# Reading a minibinder interface on dihydrofolate reductase

The surface this binder covers is made of two short helical stretches and the loops around them, with leucines, prolines and other nonpolar side chains set among polar and charged ones, many of them lysines. It belongs to dihydrofolate reductase from Aerococcaceae, and the binder is a helical minibinder of 82 residues. Every structure and binding outcome here is computed, and none has been measured.

Target sequence: MLTLVYAQDLNGAIGYENHLPWTLPKDVKFFKEVTMGHPILMGRKTFDSLNQRLLPGRQSVVVTRDQEYGKDIEGLTVVHSIDEILELGKDQEIMVIGGAEVFKMVWEHTDQIIRTLIEDKFSADTFMPELDRKEWRLSKVIVGEVDEKNPYKHQFEWWQRREPASE

Starting binder: DVEEDAKEFRRILEENKNDPEKLNDAIVDFAEGKMNEDLYVELQKILREFIKKLKKEGKYDQADKLGIFFNILMMIFMEDDQ

Predicted structure:
Amino acid sequence: MLTLVYAQDLNGAIGYENHLPWTLPKDVKFFKEVTMGHPILMGRKTFDSLNQRLLPGRQSVVVTRDQEYGKDIEGLTVVHSIDEILELGKDQEIMVIGGAEVFKMVWEHTDQIIRTLIEDKFSADTFMPELDRKEWRLSKVIVGEVDEKNPYKHQFEWWQRREPASE
Amino acid sequence: DVEEDAKEFRRILEENKNDPEKLNDAIVDFAEGKMNEDLYVELQKILREFIKKLKKEGKYDQADKLGIFFNILMMIFMEDDQ
């Protein structure tokens, strides 16, 4: 099962110059909560930015076309294709955390989206597509609490990919 | 203490600005076991100032990697306040 995890604003913004456009600690806590105990799928650029440090409590999975990448890194899982990702996801839920290129790669194979909708508009250069209601069904919403440290109205959303009609 | 931690974070950024891998390791050691909402808000302000400074110095690749690194690190180390 493939699940994308990301936060966006009203325009679909997810990033500005490779950082978040907002400061929203409760979204960071939510992200940790939903990913803990799951394999985390990321791109090579993201893993390299961590100095190739493995994430505690979560299996680190990197997708890259480089067949030699990560062979000297104990505990790292490296996959090279969508078929390998789907095979890994047969018996477990894989949390796809990005970046944008990885989201695009797995989009047509994604079963669930867990998204934070921040009800504001930010300057951004990286965006997620709108969710087509013909393809996606909203299954759960949790309204986020607004306070002095979390000043943006927000909610946590679970979206399920609709089954195609059987004919 | 958020003020003392912010002061230490600024020091870590400046002392390690020319060694991105050492900087990231120092940030991990600093953040482990102490991240909460108050500290996160303050560190984000400091980090954005530092990233802006890196870009003014033409260090765009370092600035981008640091931003990605910090966001993922906070997802690991953020503790519940309650």

In the starting model, binder helix 2 lies by the target's Asn51 and Arg53, and helix 3 runs past target residues 17 to 29. Helix 4 reaches from the target's Asn18 to its Pro56, and the binder's tail meets target Lys29 and Lys32.

Each mutant carries one binder mutation and is compared with the parent sequence, meaning the best design so far. A mutation is carried forward only if it improves on that parent.

## Aromatic side chains on helices 3 and 4

Y40Q comes out far behind the parent sequence in the prediction. The binder's Tyr40, on helix 3, rests against the target's Thr23, Pro25 and Val28. Glutamine keeps Pro25 and Val28 but loses Thr23, although binder Gln44 gains a hydrogen bond to that threonine. A flexible amide is probably a poor substitute for a broad ring on this largely nonpolar patch.

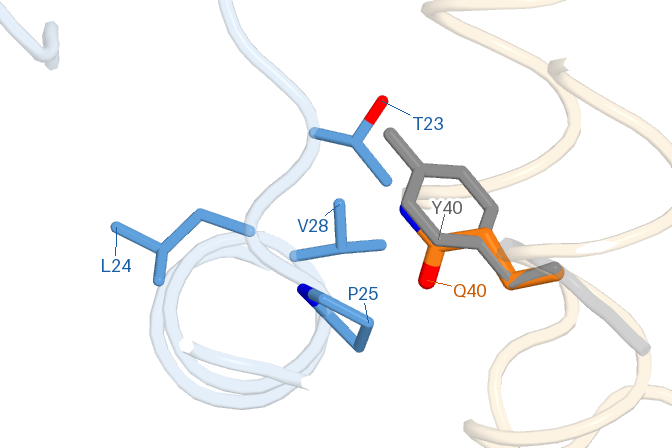
Y40Q beside target Thr23, Pro25 and Val28, with the old side chain in gray, the new one in orange and target residues in blue. Throughout, dashed lines are the polar contacts of just the one model drawn; a bond that most other predictions lack is treated as absent in the text.

F69W is predicted to destabilize the complex. On helix 4, binder Phe69 lies against the target's Ser49 and Leu50, whereas tryptophan makes no lasting contact with the target. The larger ring seems unable to settle where the phenyl ring sits, so extra hydrophobic area brings no extra packing.

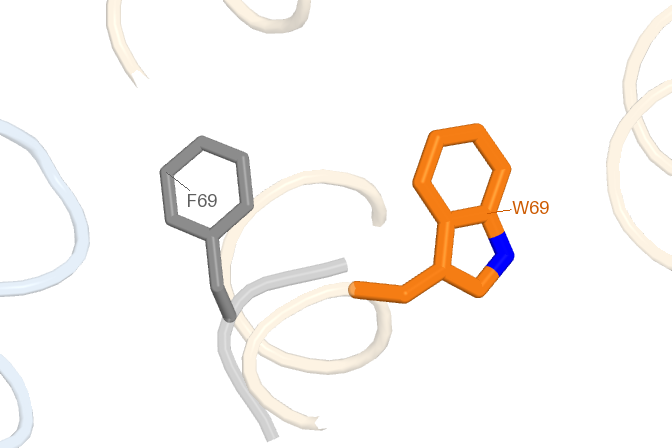
F69W, with the old binder laid onto the new pose and no target residue near enough to be drawn.

Y40F is greatly inferior by the score. Phenylalanine touches the same target residues as tyrosine: Thr23, Pro25 and Val28. Binder Gln44 also gains a hydrogen bond to target Thr23, and binder Asn71 meets target His19. Removing the hydroxyl evidently matters, but these contacts do not show why.

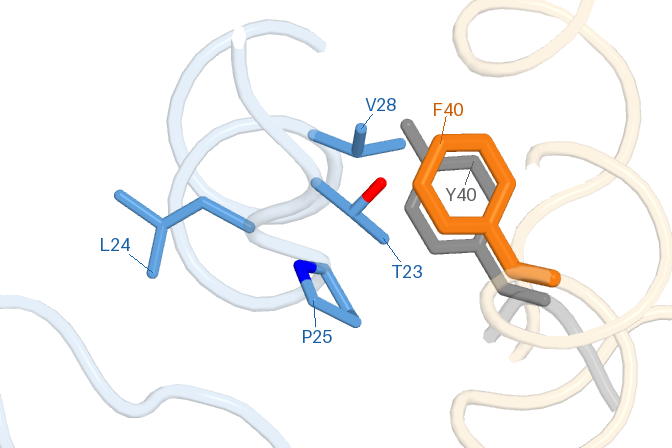
Y40F with target Thr23, Leu24, Pro25 and Val28.

## The edges at target Lys29 and Asn51

D81E leaves the score about where it was. Binder Asp81, in the tail, forms a salt bridge with target Lys29, and glutamate forms the same bridge. A loop and a flexible lysine can presumably absorb one extra methylene group. The parent keeps its aspartate.

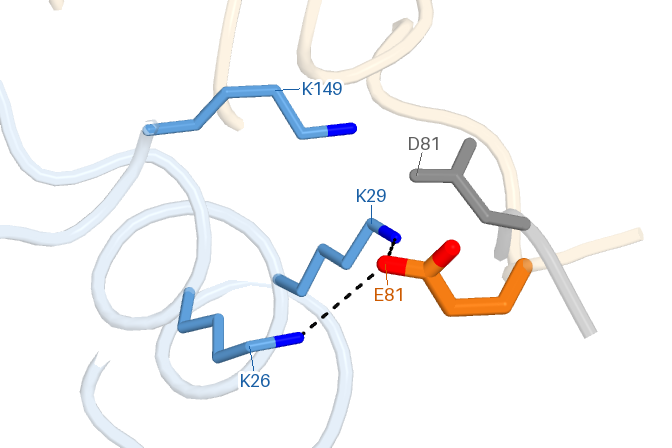
D81E near target Lys26, Lys29 and Lys149.

With D81P, the mutant comes out behind in the prediction. Proline still touches target Lys29 but has no charge to pair with it. Read alongside the glutamate mutant, this suggests that the acid matters more than its length, though proline's constraint on the backbone may also contribute.

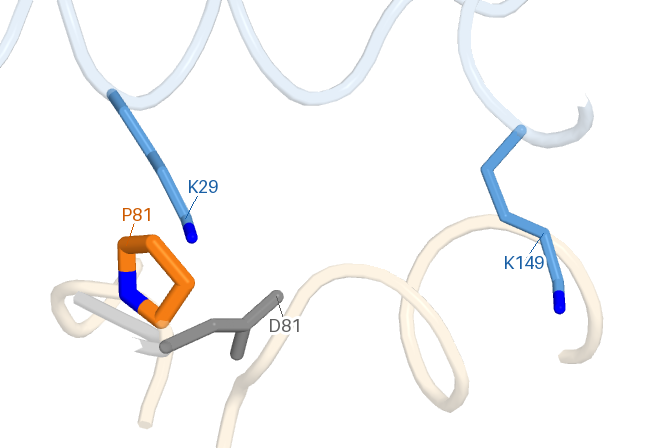
D81P near target Lys29 and Lys149.

E21K makes little difference to the predicted stability of the complex. Glu21, on binder helix 2, lies against target Asn51 and shares a backbone hydrogen bond with it, while lysine only grazes that residue. Since both a charge reversal and a weaker contact are tolerated, this position probably contributes little. Glu21 stays.

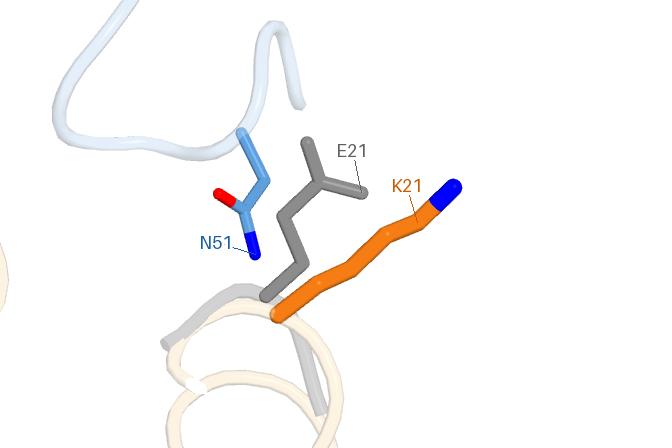
E21K beside target Asn51.

## Helix 3 from target Pro25 to Glu17

V41H is predicted to destabilize the complex severely. Binder Val41 sits against the target's Thr23 and Pro25. Histidine keeps Thr23, but it leaves Pro25 and touches target Lys149 instead. A compact nonpolar side chain likely fits against the proline ring in a way that the larger, polar imidazole cannot.

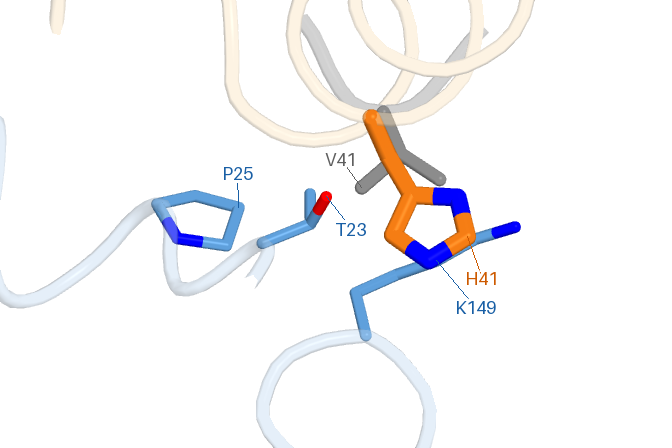
V41H with target Thr23, Pro25 and Lys149.

Y40H falls far behind the parent in the prediction. Like tyrosine, histidine contacts the target's Thr23, Pro25 and Val28, so the identity of the partners cannot explain the loss. Its smaller, more polar ring may cover them less well, but the phenylalanine mutant shows that polarity cannot be the whole story.

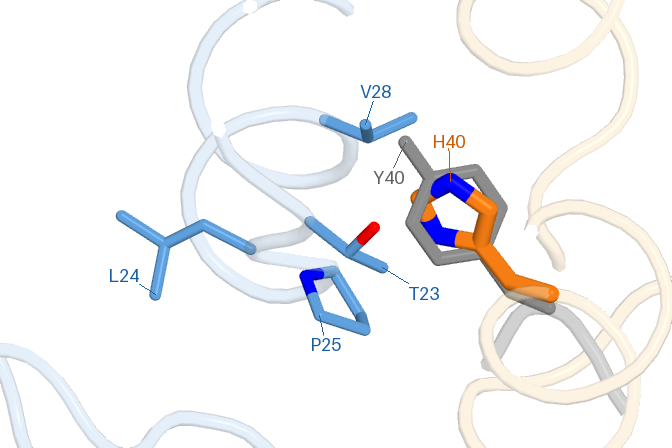
Y40H with target Thr23, Leu24, Pro25 and Val28.

By the score, E37T is inferior. Binder Glu37 bridges to the target's Lys26 and Lys29, hydrogen bonds to Asn150 and touches Pro25, though it also lies near the like-charged Asp147. Threonine keeps Pro25, touches target Lys149 and hydrogen bonds to Lys29, but both salt bridges and the Asn150 bond disappear. Binder Asp38 also stops packing against Lys149. The lost attractions apparently outweigh any relief from repulsion.

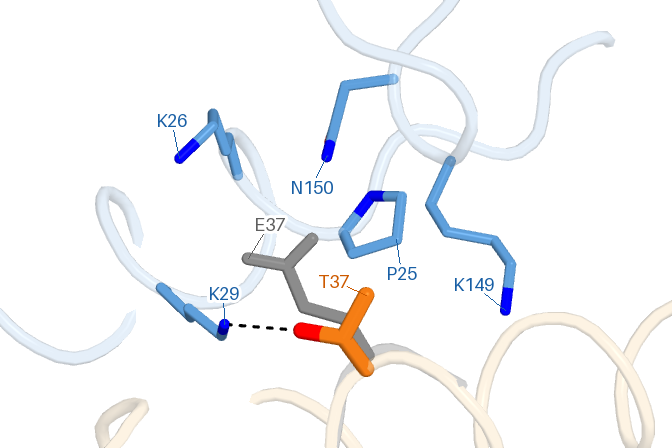
E37T among target Pro25, Lys26, Lys29, Lys149 and Asn150.

K55R comes out ahead in the prediction. Lys55, on binder helix 3, forms a salt bridge with target Glu17, and arginine keeps that bridge while also packing against the glutamate. Target His19 gains a hydrogen bond with binder Gln44 and a contact with binder Arg48. The broad guanidinium group may help seat the helix along this loop. K55R becomes part of the parent sequence.

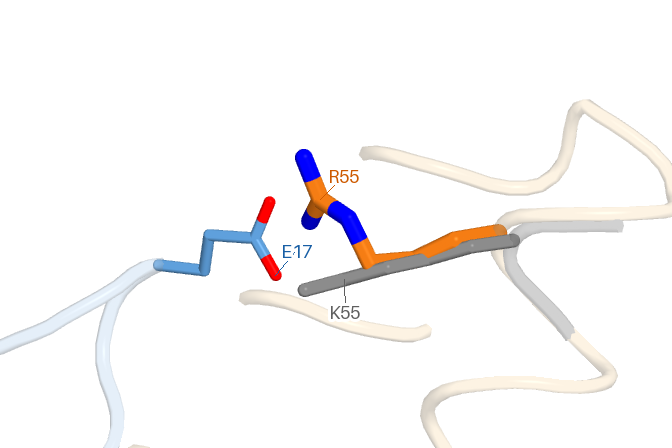
K55R beside target Glu17.

## Helices 2 and 4 at the target's loops

P20V, made on the Arg55 parent, is roughly level with it by the score. Binder Pro20, on helix 2, only brushes target Asn51, and valine has no persistent target contact. Binder Ile51 gains a contact with target His19, with no evident benefit. Position 20 seems too peripheral for this exchange to matter, and proline is retained.

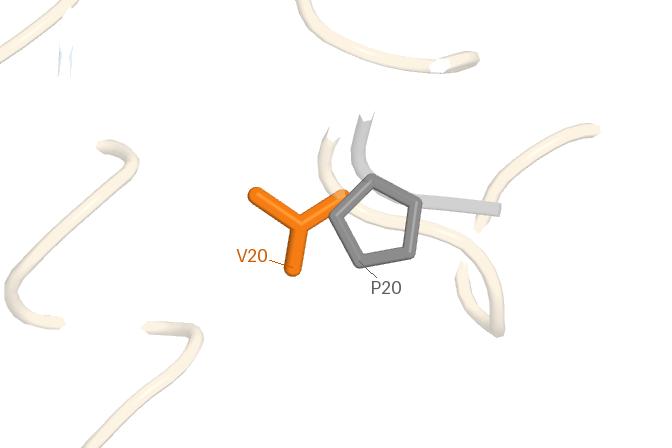
P20V, with no target residue close enough to be drawn.

The prediction puts D64T behind the parent. Asp64, on binder helix 4, packs against target Asn18 and hydrogen bonds to it, while threonine keeps only the hydrogen bond. Binder Arg55 exchanges its salt bridge with target Glu17 for a hydrogen bond to Asn18. Binder Ile68 stops packing on Asn18, and binder Met75 gains target Val28. The short, neutral side chain may loosen the hold on this loop without supplying a strong replacement.

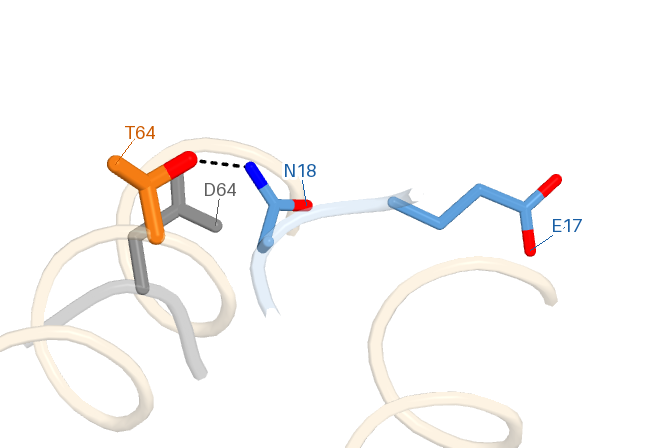
D64T near target Glu17 and Asn18.

N71I is expected to destabilize the complex. Binder Asn71, on helix 4, touches target Leu20, and isoleucine touches both Leu20 and His19. Binder Gln44 meanwhile gives up its hydrogen bond to His19 and bonds to target Thr23 and the Trp22 backbone. The branched side chain may disturb this polar network, though the contacts give no clear cause. A neighboring leucine does not guarantee that a hydrophobic replacement will help.

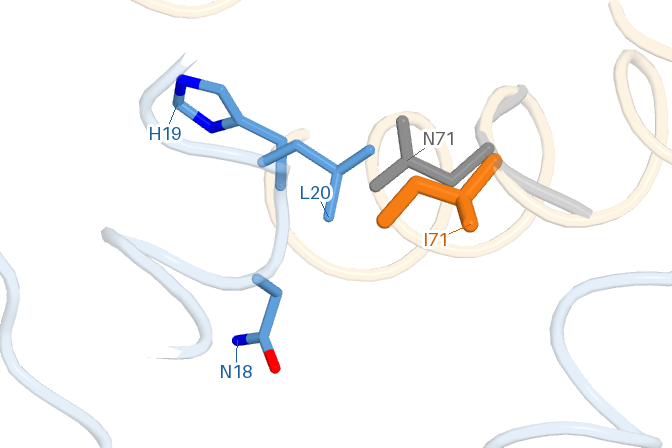
N71I with target Asn18, His19 and Leu20.

## Nonpolar contacts around target Val28 and Leu50

Y40W proves far inferior by the score. Tryptophan retains the target's Thr23, Pro25 and Val28 and adds Leu24, while binder Ile68 gains target Lys45. The added contacts leave the loss unexplained. With glutamine, phenylalanine and histidine also far behind, the likeliest inference is that this site depends on tyrosine's particular combination of size, shape and hydroxyl.

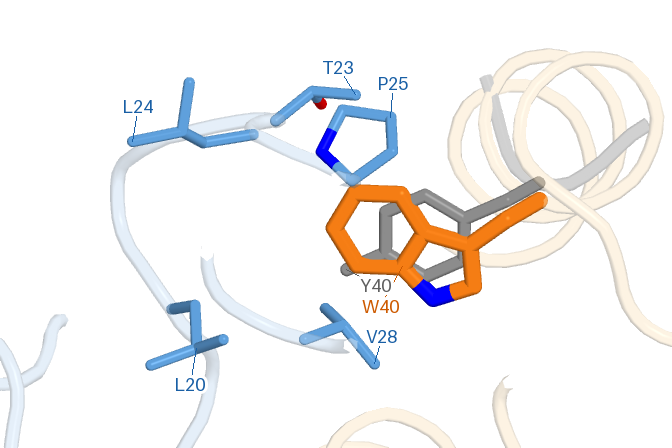
Y40W with target Leu20, Thr23, Leu24, Pro25 and Val28.

M78F trails the parent in the prediction. Met78, in the binder's tail, lies against the target's Pro25, Val28 and Lys29 and has a backbone hydrogen bond with Lys32. Phenylalanine preserves all of these, so the contacts offer no explanation. Possibly a flexible methionine follows the surface better than a rigid ring does.

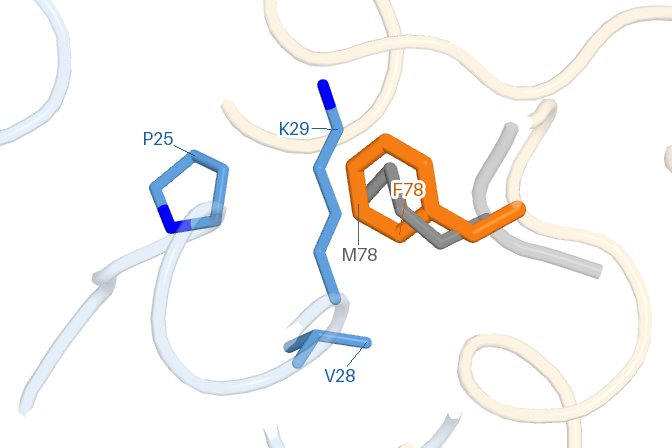
M78F against target Pro25, Val28 and Lys29.

For I72T, the prediction is a less stable complex. In the current parent, Ile72 on binder helix 4 packs against the target's Leu50 and Leu55. Threonine reaches only Leu50, and binder Ile68 loses its contact with target Thr46. Shortening the side chain and placing a hydroxyl beside leucines probably weakens this hydrophobic cluster.

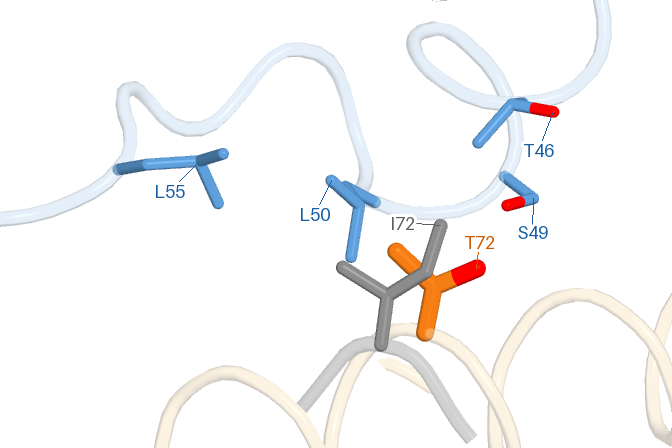
I72T with target Thr46, Ser49, Leu50 and Leu55.

## Polar contacts around target His19 and Asn18

Q44I is inferior to the parent by the score. Gln44, on binder helix 3, touches target Thr23 and hydrogen bonds to His19. Isoleucine keeps the Thr23 contact but its side chain cannot make the hydrogen bond, and binder Arg48 stops packing against His19. Both lost contacts appeared with K55R, which suggests that engaging this histidine is useful.

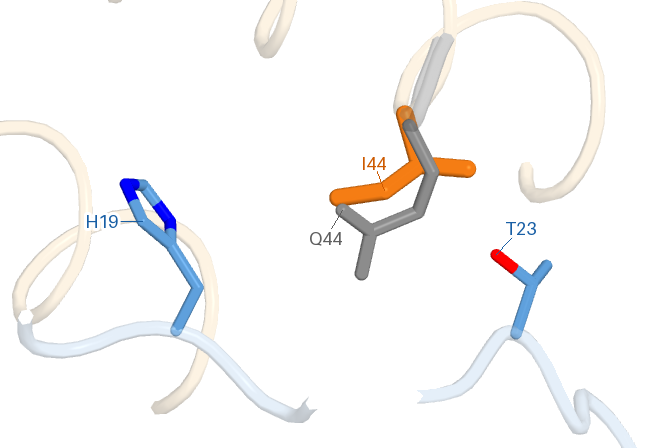
Q44I with target His19 and Thr23.

D64E is predicted to stabilize the complex. Where binder Asp64 contacts target Asn18, the longer glutamate packs against target Lys45 and forms a salt bridge with it. Binder Arg48 gains a hydrogen bond to target His19 as Gln44 loses its own, and binder Ile51 takes up packing on Asn18 as Ile68 gives it up. Arg55 again trades its Glu17 salt bridge for a hydrogen bond to Asn18. Because that trade also occurs with threonine, the new Lys45 bridge is a more plausible source of the gain. D64E is carried forward.

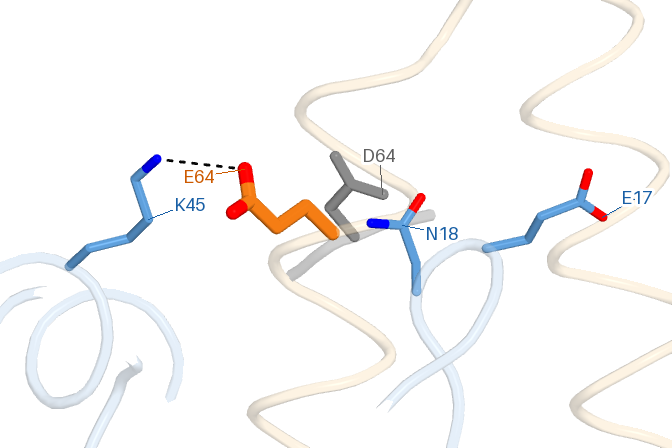
D64E with target Glu17, Asn18 and Lys45.

## The interface as a whole

The best design is K55R/D64E. It comes out far ahead of the starting binder in the prediction, and its interface is modelled with confidence.

Final binder: DVEEDAKEFRRILEENKNDPEKLNDAIVDFAEGKMNEDLYVELQKILREFIKKLRKEGKYDQAEKLGIFFNILMMIFMEDDQ

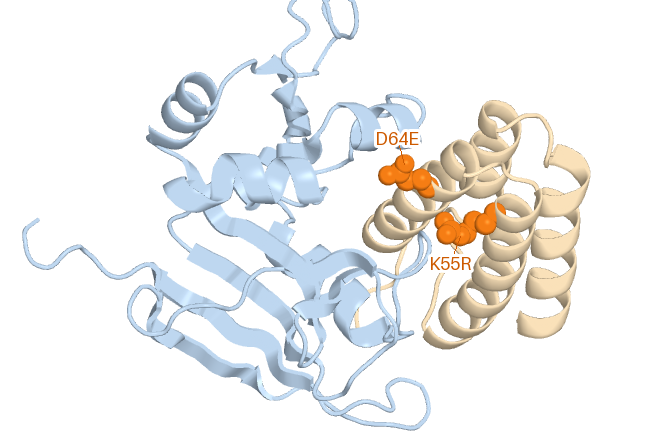
The whole final complex, with the target in pale blue, the binder in pale orange and the side chains that differ from the start as orange spheres.

The predictions favor a closely fitted patch over the target's Thr23, Pro25 and Val28. Binder position 40 prefers tyrosine to every alternative tried, and position 41 strongly prefers compact valine to histidine. Nearby, methionine is favored over phenylalanine at binder position 78. A second nonpolar patch, around target Leu50, is best served by binder Phe69 and Ile72.

Around these patches, the predictions favor acids facing the target's lysines: binder Glu37 for Lys26 and Lys29, either aspartate or glutamate at 81 for Lys29, and glutamate at 64, long enough to reach Lys45. Along the target loop from Glu17 to Thr23, they favor polar binder side chains, with arginine at 55, glutamine at 44 and asparagine at 71. Binder Arg48 hydrogen bonds extensively to this loop but is untested by mutation. Binder positions 20 and 21 tolerate the changes tried.

The changes to avoid, according to the predictions, are bulkier rings at well-fitted sites, polar replacements in the nonpolar patches, isoleucine in the polar network around target His19, and removal of the acids at binder positions 37, 64 and 81.